Biochemist: This site mixes greasy side chains, charged groups and exposed backbone, so a binder has to cover nonpolar surface while satisfying the polar groups it takes away from water. The target is an antitoxin Xre/MbcA/ParS toxin-binding domain-containing protein from Pseudomonadaceae, and the binder is a nanobody.

The target sequence is: MYKQSFALLCPMYCPDLEAEFQMVRTVLEIELRKAATDLFAGDEQSADEWLNKPAKALNNRKPIDMTESDAELRLALDLVGRLQHGVFT

The starting nanobody is: QVQLVESGGGLVQAGGSLRLSCAASGSISSINWMGWYRQAPGKQRELVATIRSSGSTNYADSVKGRFTISRDNAKNTVYLQMNSLKPEDTAVYYCRHLQYVDDDLLNYWGQGTQVTVSS

In silico complex, binder last:
Amino acid sequence: MYKQSFALLCPMYCPDLEAEFQMVRTVLEIELRKAATDLFAGDEQSADEWLNKPAKALNNRKPIDMTESDAELRLALDLVGRLQHGVFT
Amino acid sequence: QVQLVESGGGLVQAGGSLRLSCAASGSISSINWMGWYRQAPGKQRELVATIRSSGSTNYADSVKGRFTISRDNAKNTVYLQMNSLKPEDTAVYYCRHLQYVDDDLLNYWGQGTQVTVSS
Repeated sequence: MYKQSFALLCPMYCPDLEAEFQMVRTVLEIELRKAATDLFAGDEQSADEWLNKPAKALNNRKPIDMTESDAELRLALDLVGRLQHGVFT
Repeated sequence: QVQLVESGGGLVQAGGSLRLSCAASGSISSINWMGWYRQAPGKQRELVATIRSSGSTNYADSVKGRFTISRDNAKNTVYLQMNSLKPEDTAVYYCRHLQYVDDDLLNYWGQGTQVTVSS
């Protein structure tokens, strides 16, 4: 059975279930990667290194692994927002 | 705990030069990314220049050819050489460090240093 909620969120035609799941995950990863890249002022290499490194703030999960649902993505985006504000010394 | 100390700001006439310094002290681990931002009154903070641990640099279009960022890793210090200054460069300049501490990324800001360019 086709997962109706993911199909409704896919902006492109998804001819099979595995392609649809990969497309949705890819969209969420693009959103998170954009936020991480903005954190690093456009430095995609530094952003990618952060995305692939377990973070204590995410219970030792990698930020890139937080793209399996909207709820997990929100947690990772909240972390990016806190990091953007930073700590004044 | 990390402290960032900016220095080198001040009043200068248009066409002049200033050199900003940002020295990091305290419990410093690997510093992967350093940069300068500025904020003019009533405007949003904007990126000026960045330098990675590799030495790679990036500049905002408004400062290319006039500003040079550099770093001294032995002193944990980043510099911003500002030449051919214009009144539009008037702002508070902030130093920023991104570094990893125990696999967590931390973002530190300095308190800022005022640069005022008179016509």

How do they meet?

Structural biologist: Every structure and outcome here is computed, and none is confirmed by experiment. Numbering runs sequentially along each chain, without an antibody scheme. The binder's CDR3 covers target Phe40, Trp50 and Leu83 and reaches target Lys53 and Lys56. The end of that loop and the adjoining framework pair with the backbone of target Val87 and Thr89, while CDR1 and CDR2 sit near target Asp43.

Biochemist: What's Leu106Glu likely to do to binding?

Structural biologist: Likely enhance it, going by the prediction. Neither side chain at this CDR3 position keeps steady contact with the target, but binder Asp104 gains a salt bridge to target Lys56, and binder Trp109 a hydrogen bond to the backbone of target Gln84. Glutamate may suit a water-facing position better and settle the loop indirectly. This variant becomes the working design.

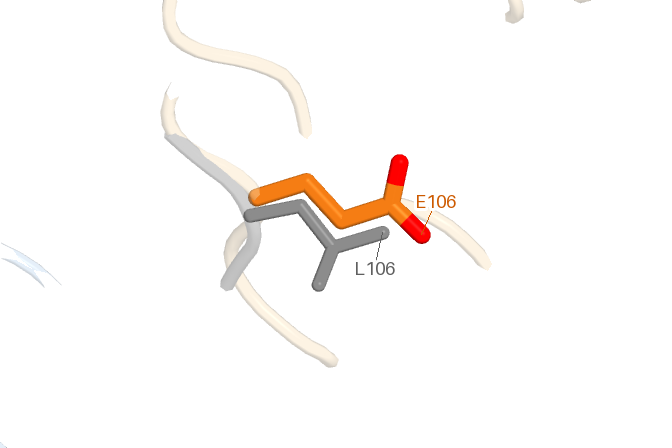
Leu106Glu is shown with the old side chain gray and the new one orange; target residues, blue in close-ups, are too distant to appear here. These views use one predicted model apiece and draw its polar contacts as dashes; the text counts only contacts that most of the models share.

Biochemist: Does Tyr108Leu weaken binding?

Structural biologist: Yes, it's predicted to. The CDR3 tyrosine lies against target Val87 and Thr89, which leucine only grazes, and both bonds just gained disappear. A broad ring probably covers this stretch better than a branched chain. Tyr108 stays.

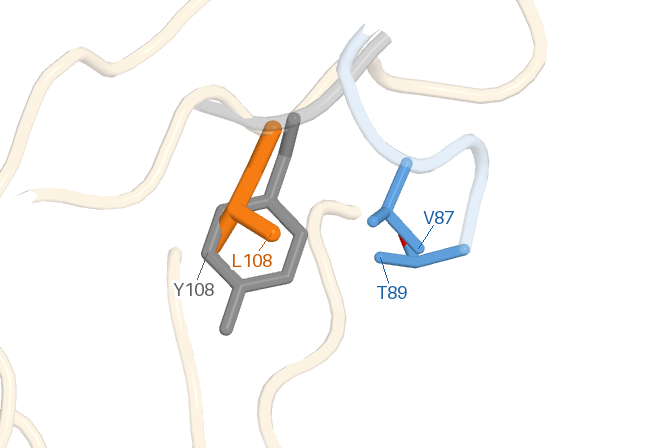
Tyr108Leu is shown beside target Val87 and Thr89.

Biochemist: Tell me whether Tyr100Phe with Asn107Thr binds better or worse than the working design.

Structural biologist: Neither; predicted binding is about equal. In CDR3, Phe100 still rests against target Trp50 and Lys53, suggesting that those contacts need no hydroxyl. Thr107 keeps hydrogen bonds to the backbone of target Leu83 and Val87 but loses the one to Gln84, and binder Asp104 loses its salt bridge. Neither edit is kept.

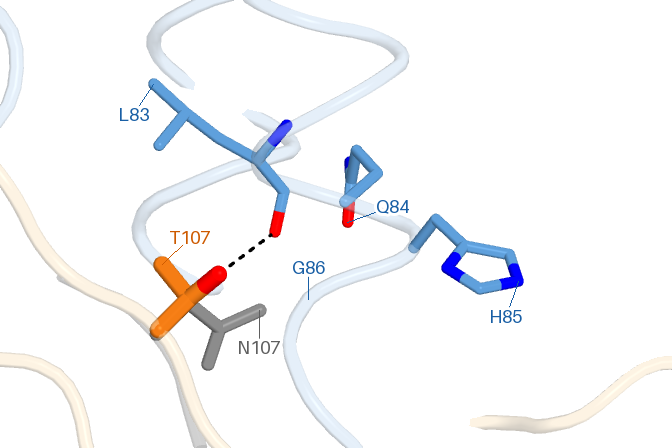
Asn107Thr is shown with target Leu83, Gln84, His85 and Gly86.

Biochemist: What are Asn107Thr and Tyr108Ile likely to do together?

Structural biologist: They're expected to diminish binding greatly. No reliable bound arrangement emerges, so there are no new contacts to read. Since Thr107 is tolerated in the previous pair, I suspect the loss of the ring beside target Val87 and Thr89, although two adjacent beta-branched residues might also strain the loop.

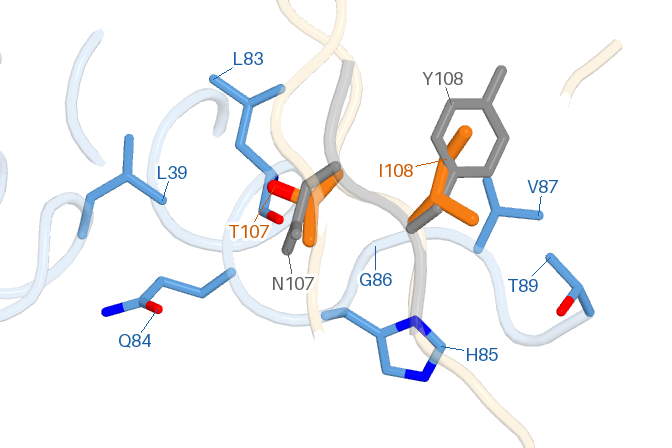
Asn107Thr and Tyr108Ile are laid onto the earlier design's pose, near target Leu83, Gln84, Val87 and Thr89.

Biochemist: Does Leu98Ile with Asn107Ala weaken binding?

Structural biologist: No, the prediction is that it strengthens it. In CDR3, Ile98 meets target Phe40 as leucine does. Ala107 gives up asparagine's hydrogen bonds to the backbone of target Leu83 and Gln84, nestles against Leu83, and keeps its backbone pairing with target Val87. Binder Arg96 leaves the backbone of target Leu39 to take over those vacated partners.

The smaller alanine may make room for the arginine, but neither edit is tested alone. Binder Asp104 loses its salt bridge despite the gain, so that bridge seems dispensable. Both edits join Leu106Glu in the working design.

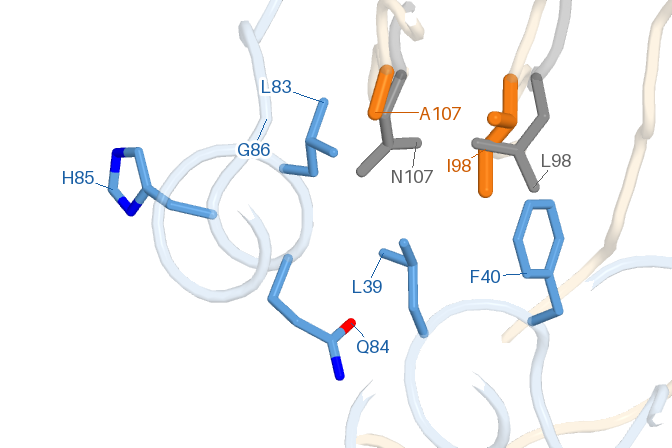
Asn107Ala and Leu98Ile are shown with target Leu39, Phe40, Leu83 and Gln84.

Biochemist: Do Arg52Ala and Arg96Ser leave binding better or worse than that?

Structural biologist: Far worse, as modelled. Arg52, in CDR2, forms a salt bridge with target Asp43, leans on Gln45 and hydrogen-bonds to Ser46; alanine merely brushes target Ala41. Ser96 has no lasting contact to replace arginine's bonds to the target backbone, and the binder shifts position. Both replacements probably lack the reach to anchor it, though their effects can't be separated. The arginines stay.

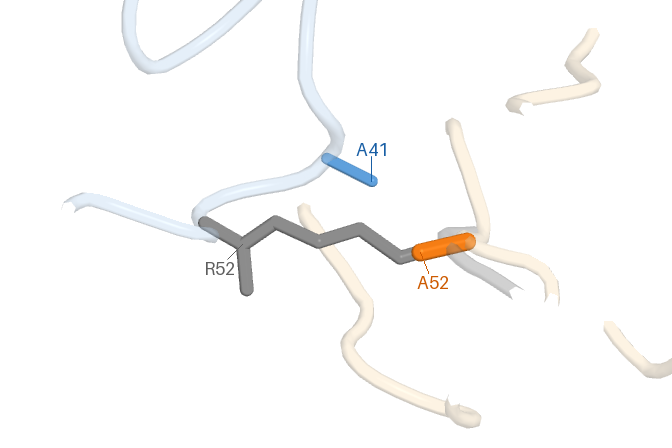
Arg52Ala is shown near target Ala41, with the old binder laid onto the new pose.

Biochemist: What's the likely effect of Arg52Leu with Tyr100Phe?

Structural biologist: The pair is predicted to give much weaker binding. The nanobody can't be placed on the target with confidence. Leucine has no charge to offer target Asp43, and Phe100 is tolerated in an earlier pair, so losing arginine is the more plausible cause, though it isn't isolated.

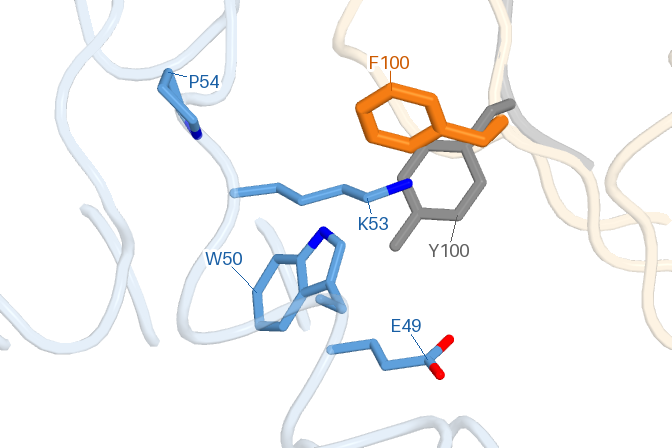
Tyr100Phe is shown with target Glu49, Trp50, Lys53 and Pro54.

Biochemist: Does Arg52Phe with Tyr100Thr weaken binding?

Structural biologist: Yes, severely, according to the prediction, which settles on no convincing complex. Chemically, phenylalanine can't reproduce arginine's polar bonds to target Asp43 and Ser46, and threonine offers target Trp50 much less surface than a ring. Either could matter, and both are dropped.

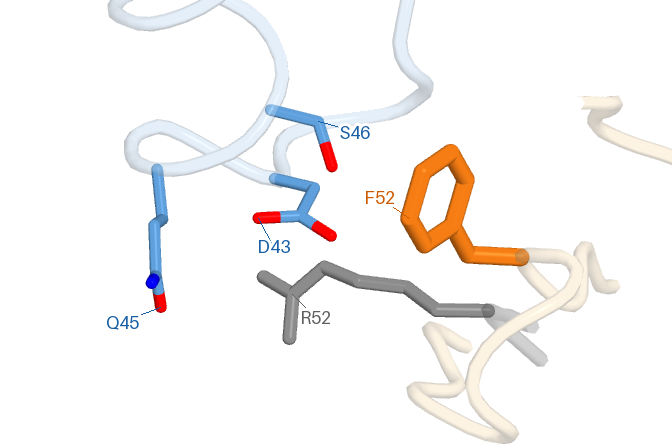
Arg52Phe is shown with target Asp43, Gln45 and Ser46.

Biochemist: Tell me whether Arg96Pro with Leu105Thr binds better or worse than the working design.

Structural biologist: Much worse is the expectation, with no dependable structure to inspect. In the working design, CDR3's Leu105 sits among target Phe40, Trp50 and Leu83, a hydrophobic cluster that a smaller, polar threonine should suit poorly. Proline removes Arg96's hydrogen-bond donors and may distort the base of the loop. I can't divide the loss between them.

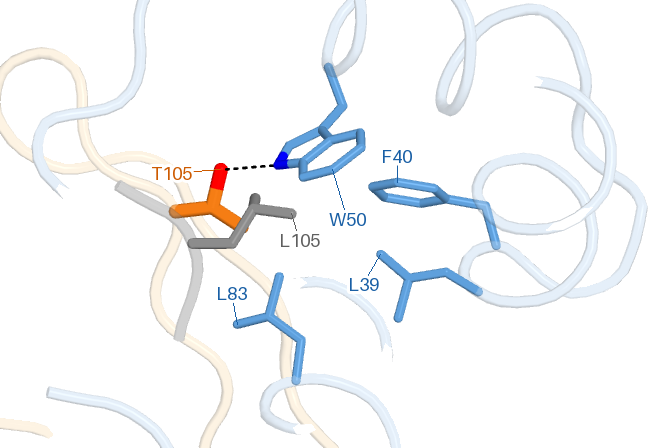
Leu105Thr is shown among target Leu39, Phe40, Trp50 and Leu83.

Biochemist: What's Tyr108Glu likely to do to binding?

Structural biologist: It's predicted to diminish it sharply, leaving the binder's placement uncertain. This single edit replaces the ring against target Val87 and Thr89 with a carboxylate. My inference is that it both removes useful surface and puts a charge where shedding water is costly.

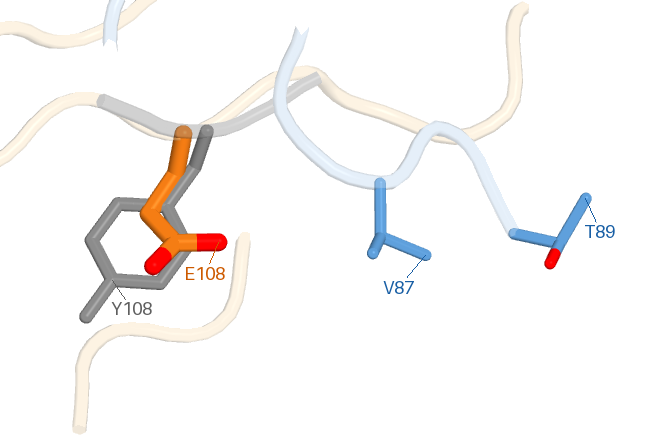
Tyr108Glu is shown beside target Val87 and Thr89.

Biochemist: Do Asp103Tyr and Asp104Gln weaken binding?

Structural biologist: Yes, the computed loss is large. In CDR3, Asp103 forms a salt bridge with target Lys53; tyrosine instead touches target Pro54 and makes a backbone hydrogen bond with Lys56. Gln104 retains the bonds to the backbone of target Lys56 and Ala57, but binder Arg96 and Trp109 both let go of target Gln84. Removing two negative charges beside two lysines probably costs more than the new contacts repay. Both aspartates stay.

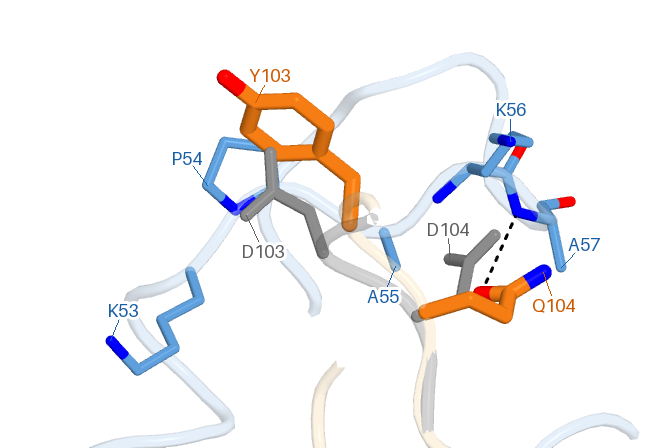
Asp103Tyr and Asp104Gln are shown with target Lys53, Pro54, Lys56 and Ala57.

Biochemist: Is binding better or worse with Arg52Leu and Tyr100Leu?

Structural biologist: Predicted to be far worse, with no trustworthy fit to the target. The pair removes both the charge facing target Asp43 and the ring against target Trp50. Hydrophobic bulk apparently can't stand in for at least one of them.

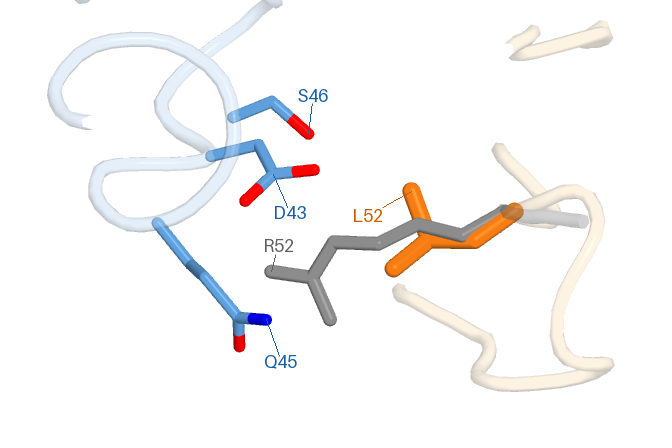
Arg52Leu is laid onto the earlier design's pose, near target Asp43, Gln45 and Ser46.

Biochemist: What's Tyr100Trp likely to do?

Structural biologist: Likely diminish binding, as modelled. Tryptophan contacts target Trp50 and Lys53 just as tyrosine does, so the local contacts don't explain it. Binder Arg96 loses its bond to the backbone of target Gln84, perhaps because the larger ring nudges the loop.

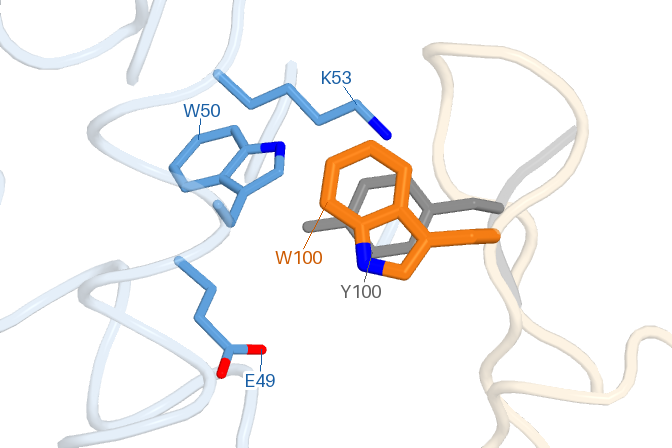
Tyr100Trp is shown with target Glu49, Trp50 and Lys53.

Biochemist: Does Tyr100Phe with Tyr108Arg weaken binding?

Structural biologist: Yes, modelled binding falls steeply. Phe100 preserves the contacts with target Trp50 and Lys53, whereas Arg108 scarcely meets target Val87 and Thr89. Binder Leu4 also loses its backbone hydrogen bond to target Thr89, and binder Asp103 its salt bridge. The other variants at 108 make the missing ring a likely cause, though this pair can't prove it.

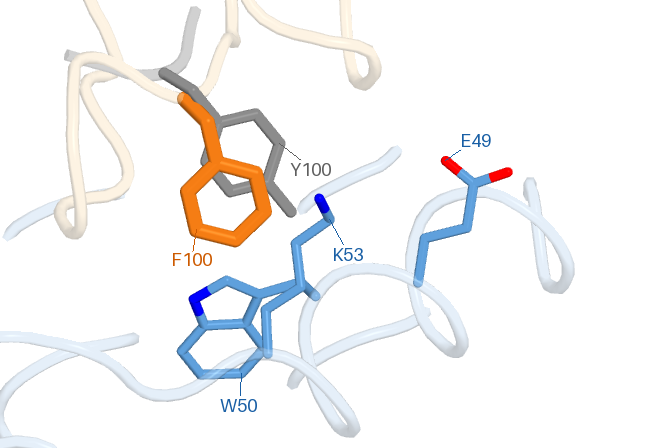
Tyr100Phe is shown beside target Glu49, Trp50 and Lys53.

Biochemist: Tell me whether Tyr100His leaves binding better or worse than in the working design.

Structural biologist: Far worse, by prediction. Histidine loses target Trp50 and only skims target Lys53, against which binder Asp103 also fits less closely. Its smaller, more polar ring seems unable to cover this patch. Tyr100 stays.

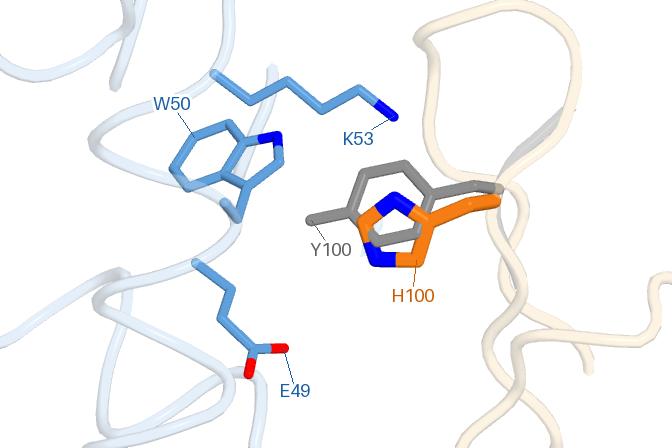
Tyr100His is shown with target Glu49, Trp50 and Lys53.

Biochemist: What are Asp103Ile and Tyr108Glu likely to do to binding?

Structural biologist: They're expected to reduce it drastically, and no credible binding mode appears. Tyr108Glu is already very damaging alone. Isoleucine can't form a salt bridge with target Lys53, but any added cost is hidden. Neither edit is kept.

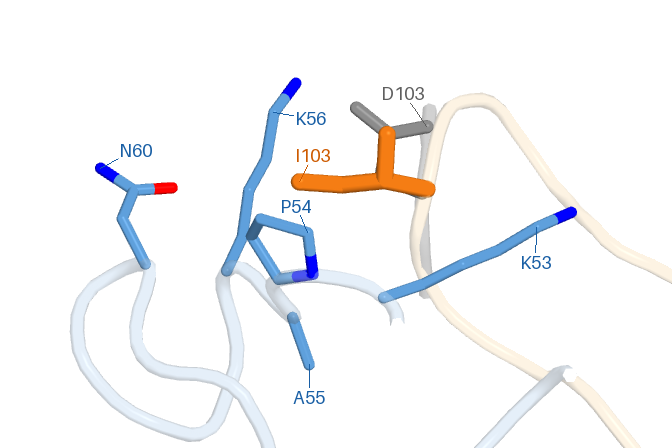
Asp103Ile is shown with target Lys53, Pro54, Ala55 and Lys56.

Biochemist: Which design comes out best overall?

Structural biologist: The one carrying Leu98Ile, Leu106Glu and Asn107Ala. It is predicted to bind far better than the starting nanobody, with moderate confidence in its interface.

Its sequence is: QVQLVESGGGLVQAGGSLRLSCAASGSISSINWMGWYRQAPGKQRELVATIRSSGSTNYADSVKGRFTISRDNAKNTVYLQMNSLKPEDTAVYYCRHIQYVDDDLEAYWGQGTQVTVSS

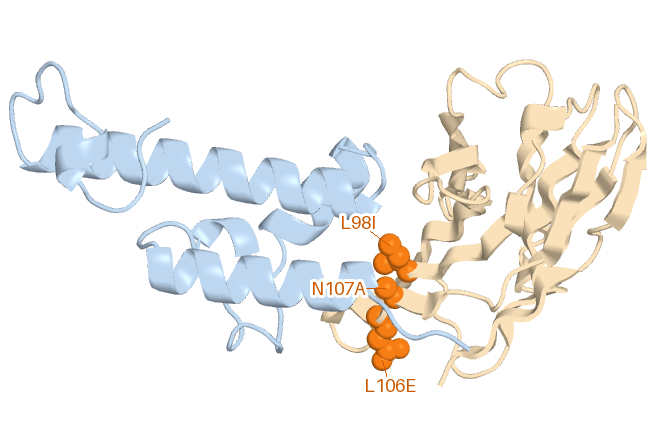
The whole final complex is shown with the target pale blue, the binder pale orange and the side chains that differ from the start as orange spheres.

Biochemist: So what does this target want from a binder?

Structural biologist: The predictions favor a hydrophobic center, with binder Ile98 against target Phe40 and binder Leu105 among target Phe40, Trp50 and Leu83. Two binder rings flank it. Position 100 suits tyrosine, and probably phenylalanine, against target Trp50 and Lys53; tryptophan does worse and histidine far worse. Position 108 suits tyrosine over target Val87 and Thr89, and every variant with an aliphatic or charged residue there loses ground.

They also favor keeping the polar anchors: binder Arg52 opposite target Asp43, binder Arg96 on the backbone of target Leu83 and Gln84, and binder Asp103 and Asp104 near the target's lysines. That evidence, like that for Ile98, Leu105 and Ala107, comes from paired edits. Binder Trp109 pairs with the target's terminal backbone but is never varied.

The favored changes are modest: glutamate at binder position 106, away from the target, and a small alanine at 107 together with Ile98. The things to avoid are removing either ring, resizing the one at 100, and stripping the anchoring charges.